Antibody Fv variants against a Nocardia Clp R domain-containing protein

The target was a Clp R domain-containing protein from Nocardia, possibly a single domain of it: MTTADGLRFTEDYHAVLASAAQLARDRADGYVSVEHLVLAVLSDPDAIPTFELQYRMGVDVEEFANRLVKFLDAPIPAPGNYRVRSLDGTTVEYPTDTTE

The starting Fv, with its heavy chain (HC) and light chain (LC) each numbered sequentially: VH: EVQLQQPGPVLVKPGPSVKISCKASGFTSTKFIIHWVKQSHGKSLEWIGLVHSYLREAYYNQQFKGKATLTVDTSSSTAYMDLNSLTSEDSAVYYCTRAGEFSFSFAVWGTGTTVTVSS VL: QIVLTQSPALMAASPGEKVTITCSVSSSSISSKVHWYQQKSETSPKPWIYGTSNLASGVPVRFSGSGSGTSYSLTISSMEAEDAATYYCQQNRARYTTFGGGTKLEIK

The predicted pose of the binder on its target:
Amino acid sequence: MTTADGLRFTEDYHAVLASAAQLARDRADGYVSVEHLVLAVLSDPDAIPTFELQYRMGVDVEEFANRLVKFLDAPIPAPGNYRVRSLDGTTVEYPTDTTE
Amino acid sequence: EVQLQQPGPVLVKPGPSVKISCKASGFTSTKFIIHWVKQSHGKSLEWIGLVHSYLREAYYNQQFKGKATLTVDTSSSTAYMDLNSLTSEDSAVYYCTRAGEFSFSFAVWGTGTTVTVSS
Amino acid sequence: QIVLTQSPALMAASPGEKVTITCSVSSSSISSKVHWYQQKSETSPKPWIYGTSNLASGVPVRFSGSGSGTSYSLTISSMEAEDAATYYCQQNRARYTTFGGGTKLEIK
């Protein structure tokens, strides 16, 4: 597969796209997102980005992945509500609806 | 099914070197990371290091720098460990391993190669 | 570096007995997870528990893992003869991988 301007996609690129799509299907999310794509990369312990995070930068790859899953699990706020987040990833849905 | 195949026992003399193979099978990717682990008789497991086939980089436990050399031949999906300047302290079972998804625990272990250094 | 201390080094248990094996990590600021391997004589270690509490494929549900900080454990709710083996803990967050010294579990 190539882009419209002739750039070739690698085999690993296709594998990541397929893995992201399968993750979305397994979760029944109904869409494929950047978060699914990143999770697909992180699930491959041999992938360059995953190796760099785990072994060179000392990042807890599993915790990073868990935080993305929590993001995907978060429901879209009801109309009139706002999602408030902190730097630790905690989410609170706050109603803006007035009574009455 | 990913498998890691290692040679059977080897008997070697002190002084020279020995090269141990680890052939990966059950997948077609040329990108892989292989770890090596030493198990001395009556002792625990010791991590020797890892090699990345695509980056052609090896990372070592400081205790094994200068003792072990880790390489890979991507065309044959085979990792190698070369142990130099052999002494009786090098007598052990040597495993190659592959990390699993997310946790990076060692999900796949080779069959092990027993190296015996005898005088 | 990081030292993993397993206790006890050797134990025996009767069939049906509850077994607990511990793994202490020398610094809580460096490791947040421990993995466990089962090894029987003349065989390679087998993945057993990963990420502290997740059972590897094929591991009987009588096994469980728990812990946090500097203290981790592997528990067998009811010992069976096939559980006799050596168990190793491992950490892989502190730069390099390190293993515990092992716990040899025998059947009475």

Nothing was tested at the bench, so all structures and effects on binding below are a model's predictions.

The first variant, HC A99L/E101K in CDR-H3, made the modelled interaction much stronger. HC Ala99 had only grazed target Pro45 and Tyr55, whereas leucine packed against Pro45. HC Glu101 had rested on target Ser43, and lysine lay against Asp44 instead. HC Phe102 gained a backbone hydrogen bond with target Ser43, while HC His35 lost its hold on Tyr55. Added nonpolar contact and a positive charge beside an acidic loop were both plausible benefits, but their shares could not be separated. This variant became the template.

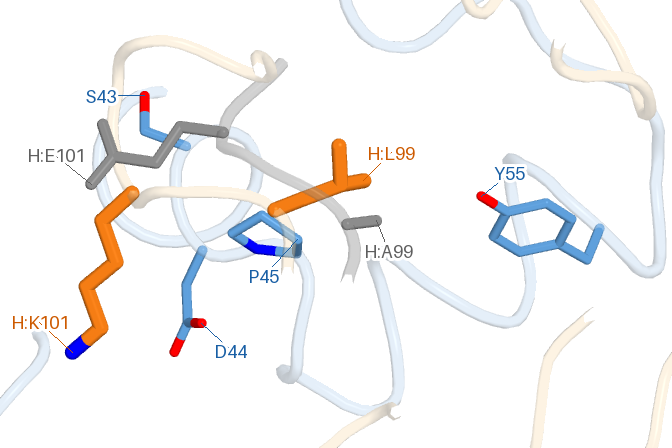
HC A99L/E101K, with old side chains in gray, new ones in orange, and target Ser43, Asp44, Pro45 and Tyr55 in blue. In every panel, a dashed line is a polar contact in that particular model; the description keeps to bonds found in a majority of the models.

LC A94G, in CDR-L3, left the modelled interaction about the same. Alanine and glycine both hydrogen-bonded to target Gln54 through their backbone, so the methyl group appeared dispensable in this pose. The template kept alanine.

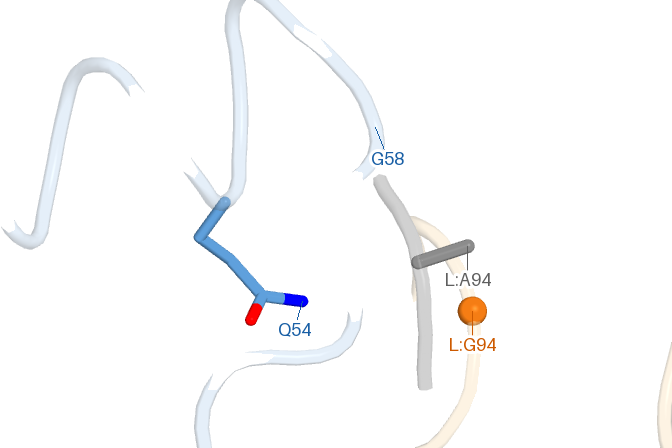
LC A94G with target Gln54 and Gly58.

With HC G100S, in CDR-H3, the modelled interaction hardly changed. Serine, like glycine, only brushed target Pro45. Nearby, HC Phe104 traded packing on target Glu62 for Asp44 and Thr50, and LC His35 lost its hydrogen bond to Glu62. The edit was not kept.

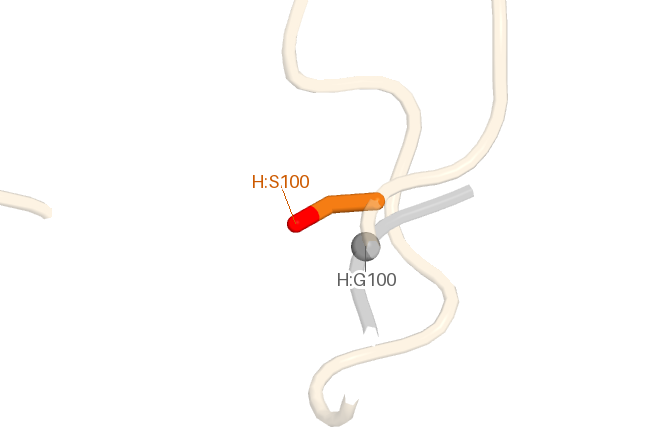
HC G100S, with no target residue close enough to draw.

HC F104Y also made little difference to the modelled interaction. This CDR-H3 phenylalanine had packed against target Leu42, Ser43, Val61 and Glu62. Tyrosine kept the Val61 and Glu62 packing and hydrogen-bonded to the backbone of Leu42 and Ser43. Burying a hydroxyl costs its bonds to water, which may have cancelled the gain. Phenylalanine stayed.

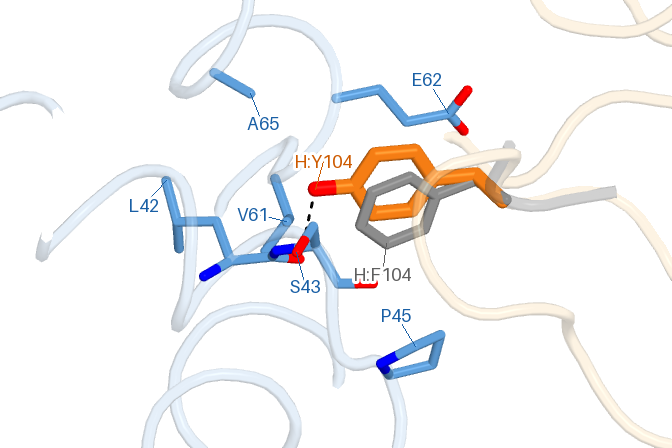
HC F104Y among target Leu42, Ser43, Pro45, Val61, Glu62 and Ala65.

The modelled interaction weakened with HC L55Y/S103G. In CDR-H2, tyrosine preserved the leucine's packing on target Ile48 and Phe51, reached Arg56 and hydrogen-bonded to Glu52. In CDR-H3, serine had made no steady contact, and glycine just skimmed target Glu62. However, HC His52 lost its hydrogen bond to the target Asp46 backbone, and HC Lys101 came off Asp44. A bulkier ring or a looser loop could have been responsible, and both edits were dropped.

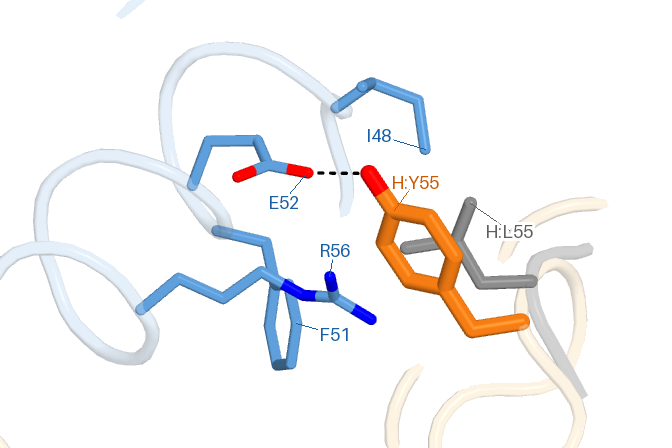
HC L55Y with target Ile48, Phe51, Glu52 and Arg56.

HC A107S had no appreciable effect on the modelled interaction. Neither residue at this end of CDR-H3 touched the target steadily, so the hydroxyl had no evident partner there. HC Phe104 picked up target Thr50, but the template was unchanged.

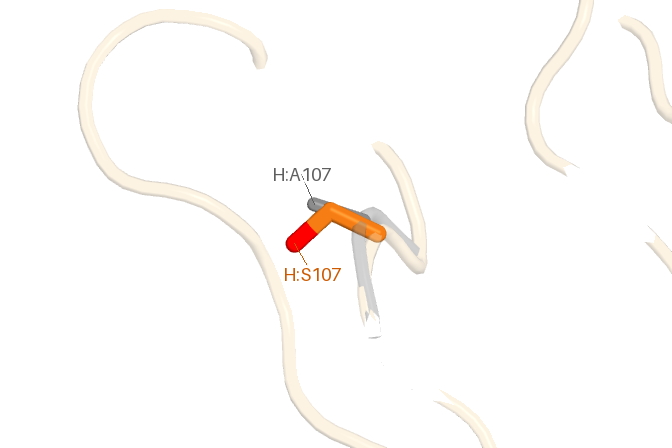
HC A107S, with no target residue within drawing range.

HC S103L gave a weaker modelled interaction and was set aside. Leucine made no more lasting contact than serine had, yet HC Phe104 lost target Ser43 and LC His35 lost its hydrogen bond to Glu62. Together with the earlier glycine variant, this suggested that serine helped shape CDR-H3, although only leucine was tried alone.

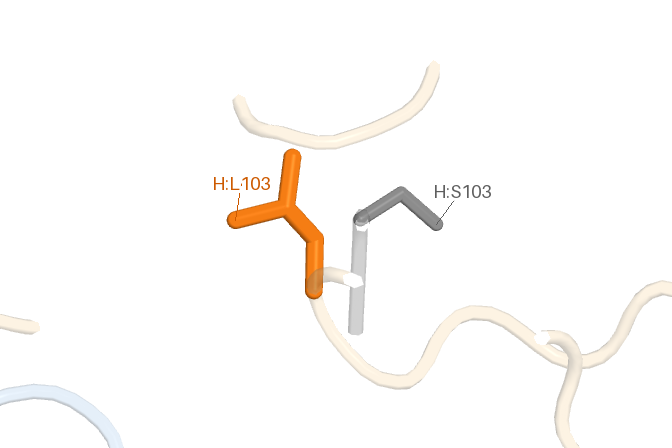
HC S103L, with no target residue near enough to show.

LC V34A, in CDR-L1, strengthened the modelled interaction. Neither valine nor alanine contacted the target steadily, and the differences appeared in CDR-L3. The backbone hydrogen bond to target Gln54 passed from LC Ala94 to LC Arg93, and LC Ala94 packed against target Val59 and Asp60. The smaller side chain may have let the neighbouring loop settle more closely. This variant became the template, carrying HC A99L/E101K with it.

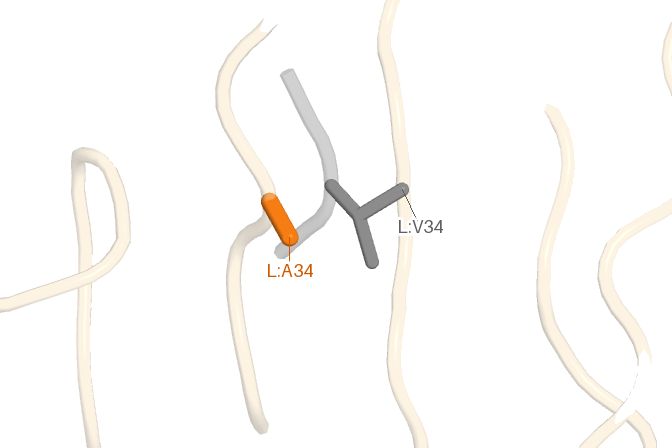
LC V34A, with no target residue close enough to appear.

LC S31Y made the modelled interaction weaker. This CDR-L1 serine had packed on target Glu63 and hydrogen-bonded through its backbone to Asn66. Tyrosine kept only the Glu63 contact, while HC Trp47, HC Phe104 and LC Ala94 lost packing on target Tyr55, Ala65 and Asp60, respectively. The ring was probably too large for a loop lying so near the target helix, and serine was retained.

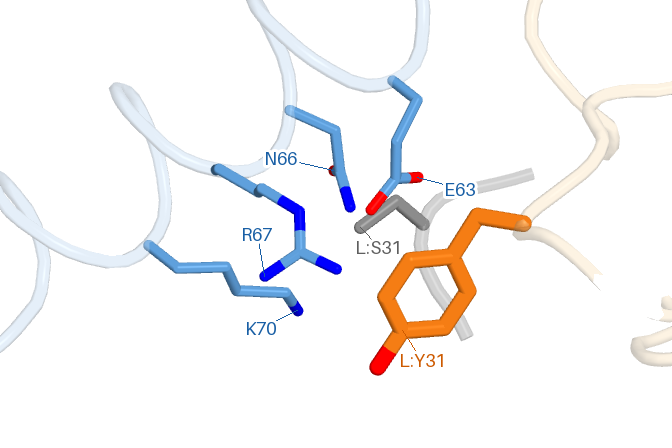
LC S31Y beside target Glu63, Asn66, Arg67 and Lys70.

After HC Y59W, in CDR-H2, the modelled interaction was essentially unchanged. Tyrosine had packed on target Tyr55, and tryptophan extended to Phe51 and Arg56 as well. The site accommodated either aromatic residue, but broader contact brought no clear benefit, so tyrosine stayed.

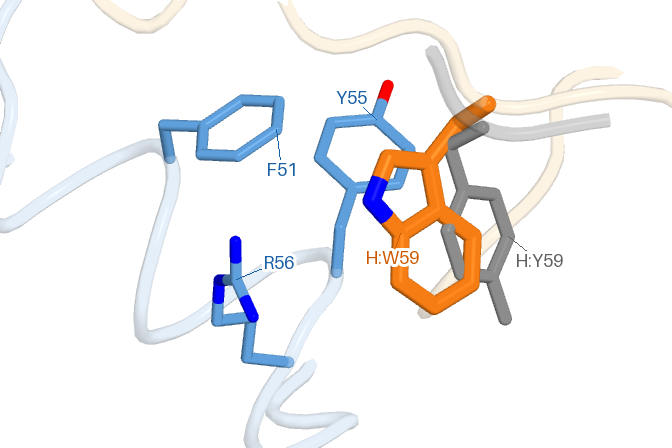
HC Y59W with target Phe51, Tyr55 and Arg56.

LC K33R/R95N weakened the modelled interaction. In CDR-L1, lysine had packed on target Glu62 and Asn66, while arginine formed a salt bridge with Glu62 but left Asn66. In CDR-L3, LC Arg95 had hydrogen-bonded to the backbone of target Tyr55 and Arg56 and packed on Tyr55 and Gly58. The shorter asparagine kept only the backbone-to-backbone bond with Gln54. LC Ser31 also lost target Glu63 and Asn66. Arginine suits the exposed carbonyls at a helix end, so its removal was a plausible cause, though not an isolated one. Neither edit was kept.

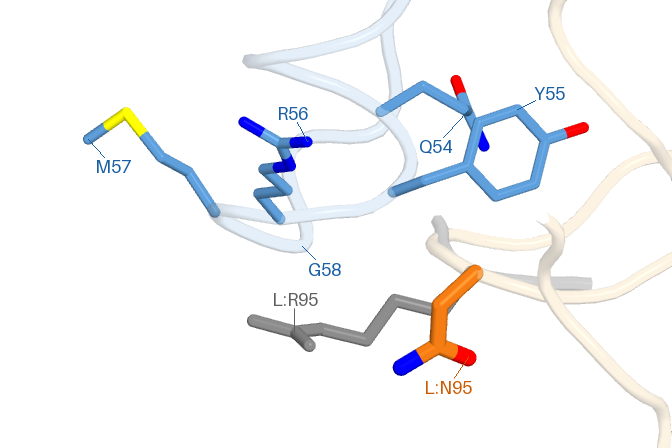
LC R95N beside the target stretch from Gln54 to Gly58.

A weaker modelled interaction followed LC I30P/N92T. In CDR-L1, isoleucine's backbone had hydrogen-bonded to target Lys70, whereas proline, which restricts backbone shape, merely grazed Glu63. In CDR-L3, asparagine had hydrogen-bonded to target Glu62, and threonine made only glancing contacts. HC Lys101 also lost the salt bridge to target Asp44 that it made in the template. Either edit could have done the harm, and both were discarded.

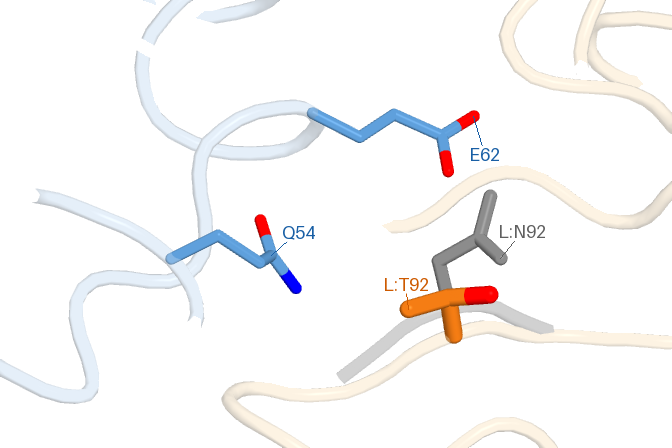
LC N92T with target Gln54 and Glu62.

LC S29T left the modelled interaction much as it was. This CDR-L1 serine had been at the fringe of target Glu63, and threonine made no steady contact. The salt bridge from HC Lys101 to target Asp44 disappeared here too, suggesting that it was not essential by itself. The template stood.

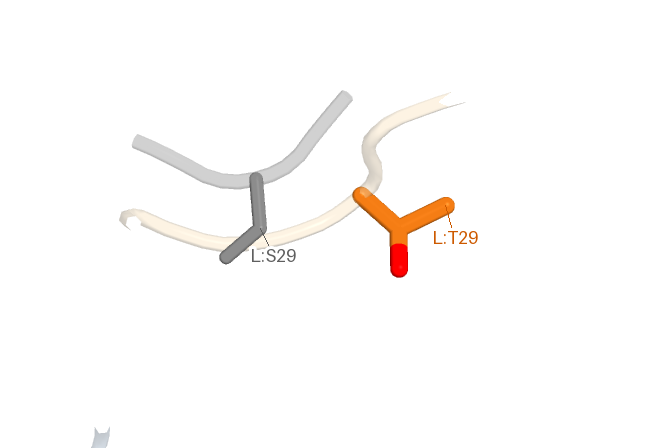
LC S29T, with the old binder laid onto the new pose and no target residue close enough to draw.

The modelled interaction held level with HC Y54V, in CDR-H2. Tyrosine had only skimmed target Ile48 in this template, and valine made no steady contact, so the ring seemed to contribute little. HC Lys31 gained packing on target Asp46. The edit was not adopted.

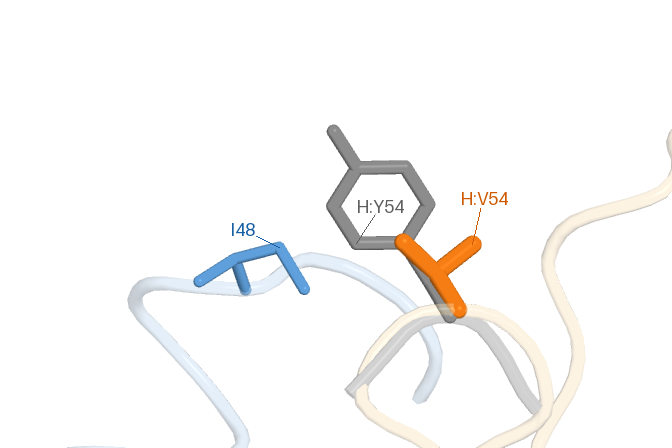
HC Y54V near target Ile48.

With HC E57Y, also in CDR-H2, the modelled interaction became weaker. Glutamate had formed a salt bridge with target Arg56, which tyrosine replaced with packing alone. Farther away, LC Ser31 and LC Lys33 lost their contacts with target Asn66. A neutral ring was apparently a poor substitute for the opposite charge, and glutamate was kept.

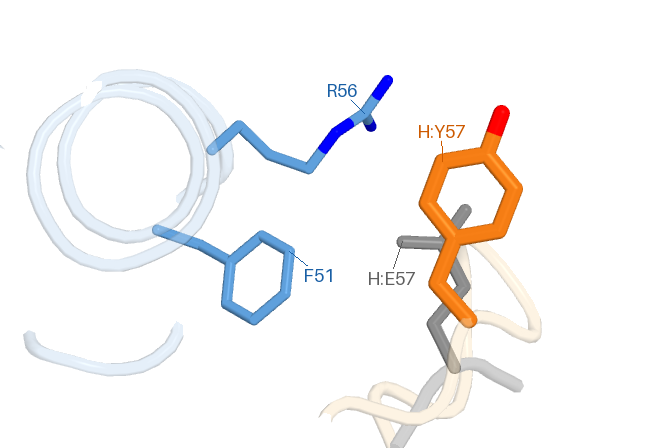
HC E57Y with target Phe51 and Arg56.

Combining HC F104Y/LC S32M made the modelled interaction much weaker. Tyrosine hydrogen-bonded to the target Leu42 backbone and packed on Leu42, Val61 and Glu62, but gave up the phenylalanine's Ser43 and Ala65 contacts. In CDR-L1, serine had brushed target Asn66, while methionine found no steady partner. The flanking LC Ser31 and LC Lys33 both lost Asn66. HC F104Y alone had been neutral, which cast suspicion on methionine, but that comparison preceded LC V34A and could not rule out a joint effect. The pair was dropped.

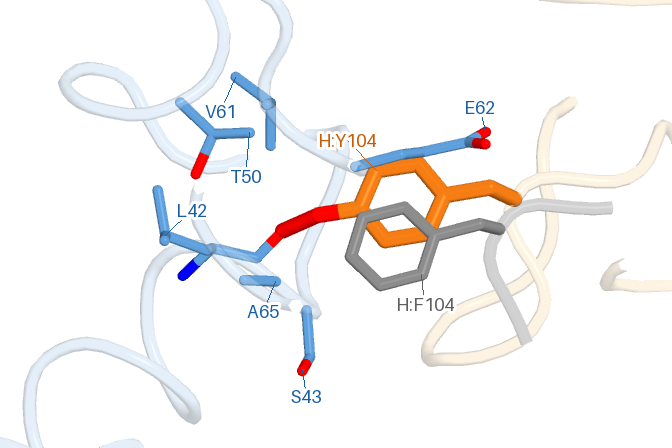
HC F104Y with target Leu42, Ser43, Thr50, Val61, Glu62 and Ala65.

LC N92E resulted in a weaker modelled interaction. Asparagine had hydrogen-bonded to target Glu62, whereas glutamate bonded to Tyr55. HC Phe104 shifted from target Glu62 and Ala65 toward Pro45 and Thr50. Like threonine earlier, glutamate failed to keep the Glu62 bond, and its negative charge may also have been repelled. Asparagine remained.

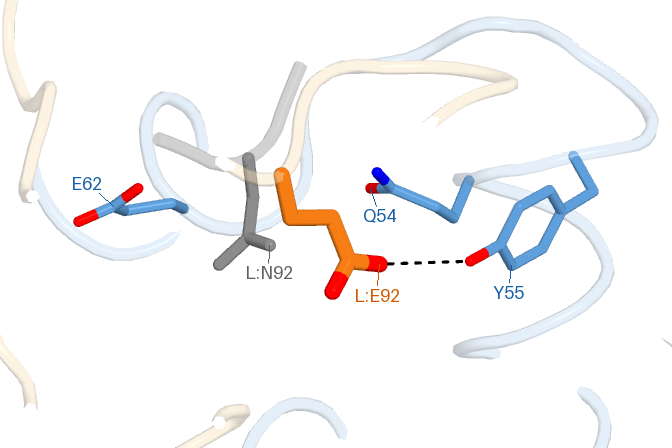
LC N92E with target Gln54, Tyr55 and Glu62.

LC S31T produced no clear change in the modelled interaction. Threonine preserved the backbone hydrogen bond to target Asn66 and replaced serine's packing on Glu63 with a hydrogen bond. Set beside the tyrosine variant, this suggested room for a small polar residue but not a large ring. The template kept serine.

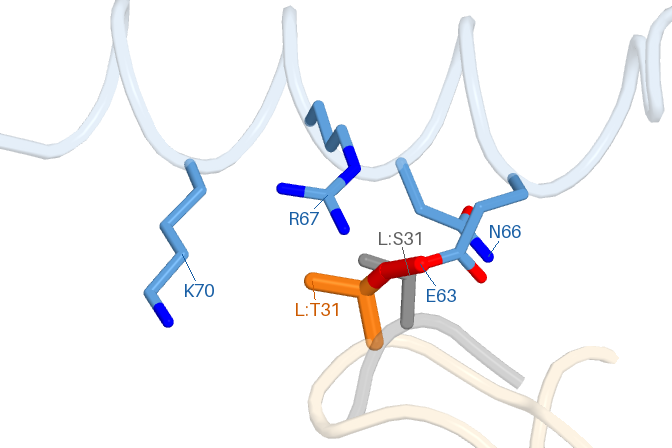
LC S31T beside target Glu63, Asn66, Arg67 and Lys70.

The best design overall carried HC A99L/E101K and LC V34A. Its modelled interaction was much stronger than that of the start, with moderate confidence in the predicted interface: VH: EVQLQQPGPVLVKPGPSVKISCKASGFTSTKFIIHWVKQSHGKSLEWIGLVHSYLREAYYNQQFKGKATLTVDTSSSTAYMDLNSLTSEDSAVYYCTRLGKFSFSFAVWGTGTTVTVSS VL: QIVLTQSPALMAASPGEKVTITCSVSSSSISSKAHWYQQKSETSPKPWIYGTSNLASGVPVRFSGSGSGTSYSLTISSMEAEDAATYYCQQNRARYTTFGGGTKLEIK

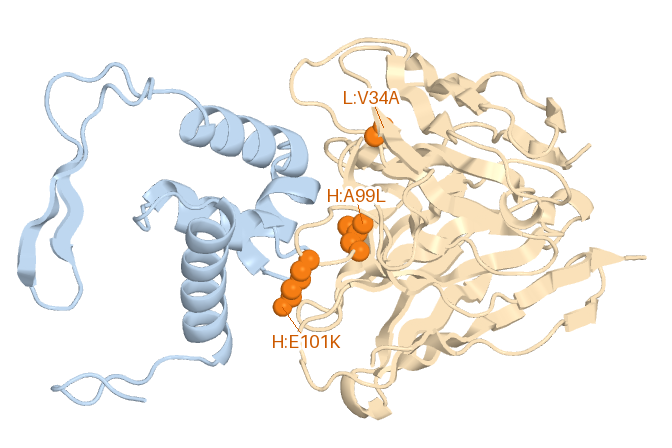
The final complex, with the target in pale blue, the binder in pale orange and the side chains changed from the start as orange spheres.

Against this target, the predictions favored a heavy chain that matched both charged and nonpolar patches. HC Lys31, Arg98 and Lys101 met target Asp12, Asp46 and Asp44, and HC Leu99 covered Pro45. Hydrophobic and aromatic residues, including HC Ile33, Trp47, Leu50, Leu55 and Tyr59, covered the patch formed by target Ile48, Phe51 and Tyr55. An acid at HC position 57 suited target Arg56, and an aromatic ring at HC position 104 suited the site between Leu42 and Glu62.

On the light chain, the predictions favored hydrogen-bond donors for target Glu62, supplied by LC His35 and Asn92, and a long basic residue, LC Arg95, at the helix end around target Tyr55. They also favored a small residue at LC position 31, leaving the CDR-L1 backbone within reach of target Asn66 and Lys70. Away from direct contact, alanine was preferred to valine at LC position 34, and serine to leucine at HC position 103. The changes to avoid were bulk at these positions, an acid near target Glu62, and loss of the charge facing Arg56. Extra contacts alone were no guarantee of stronger predicted binding, especially when existing hydrogen bonds were lost.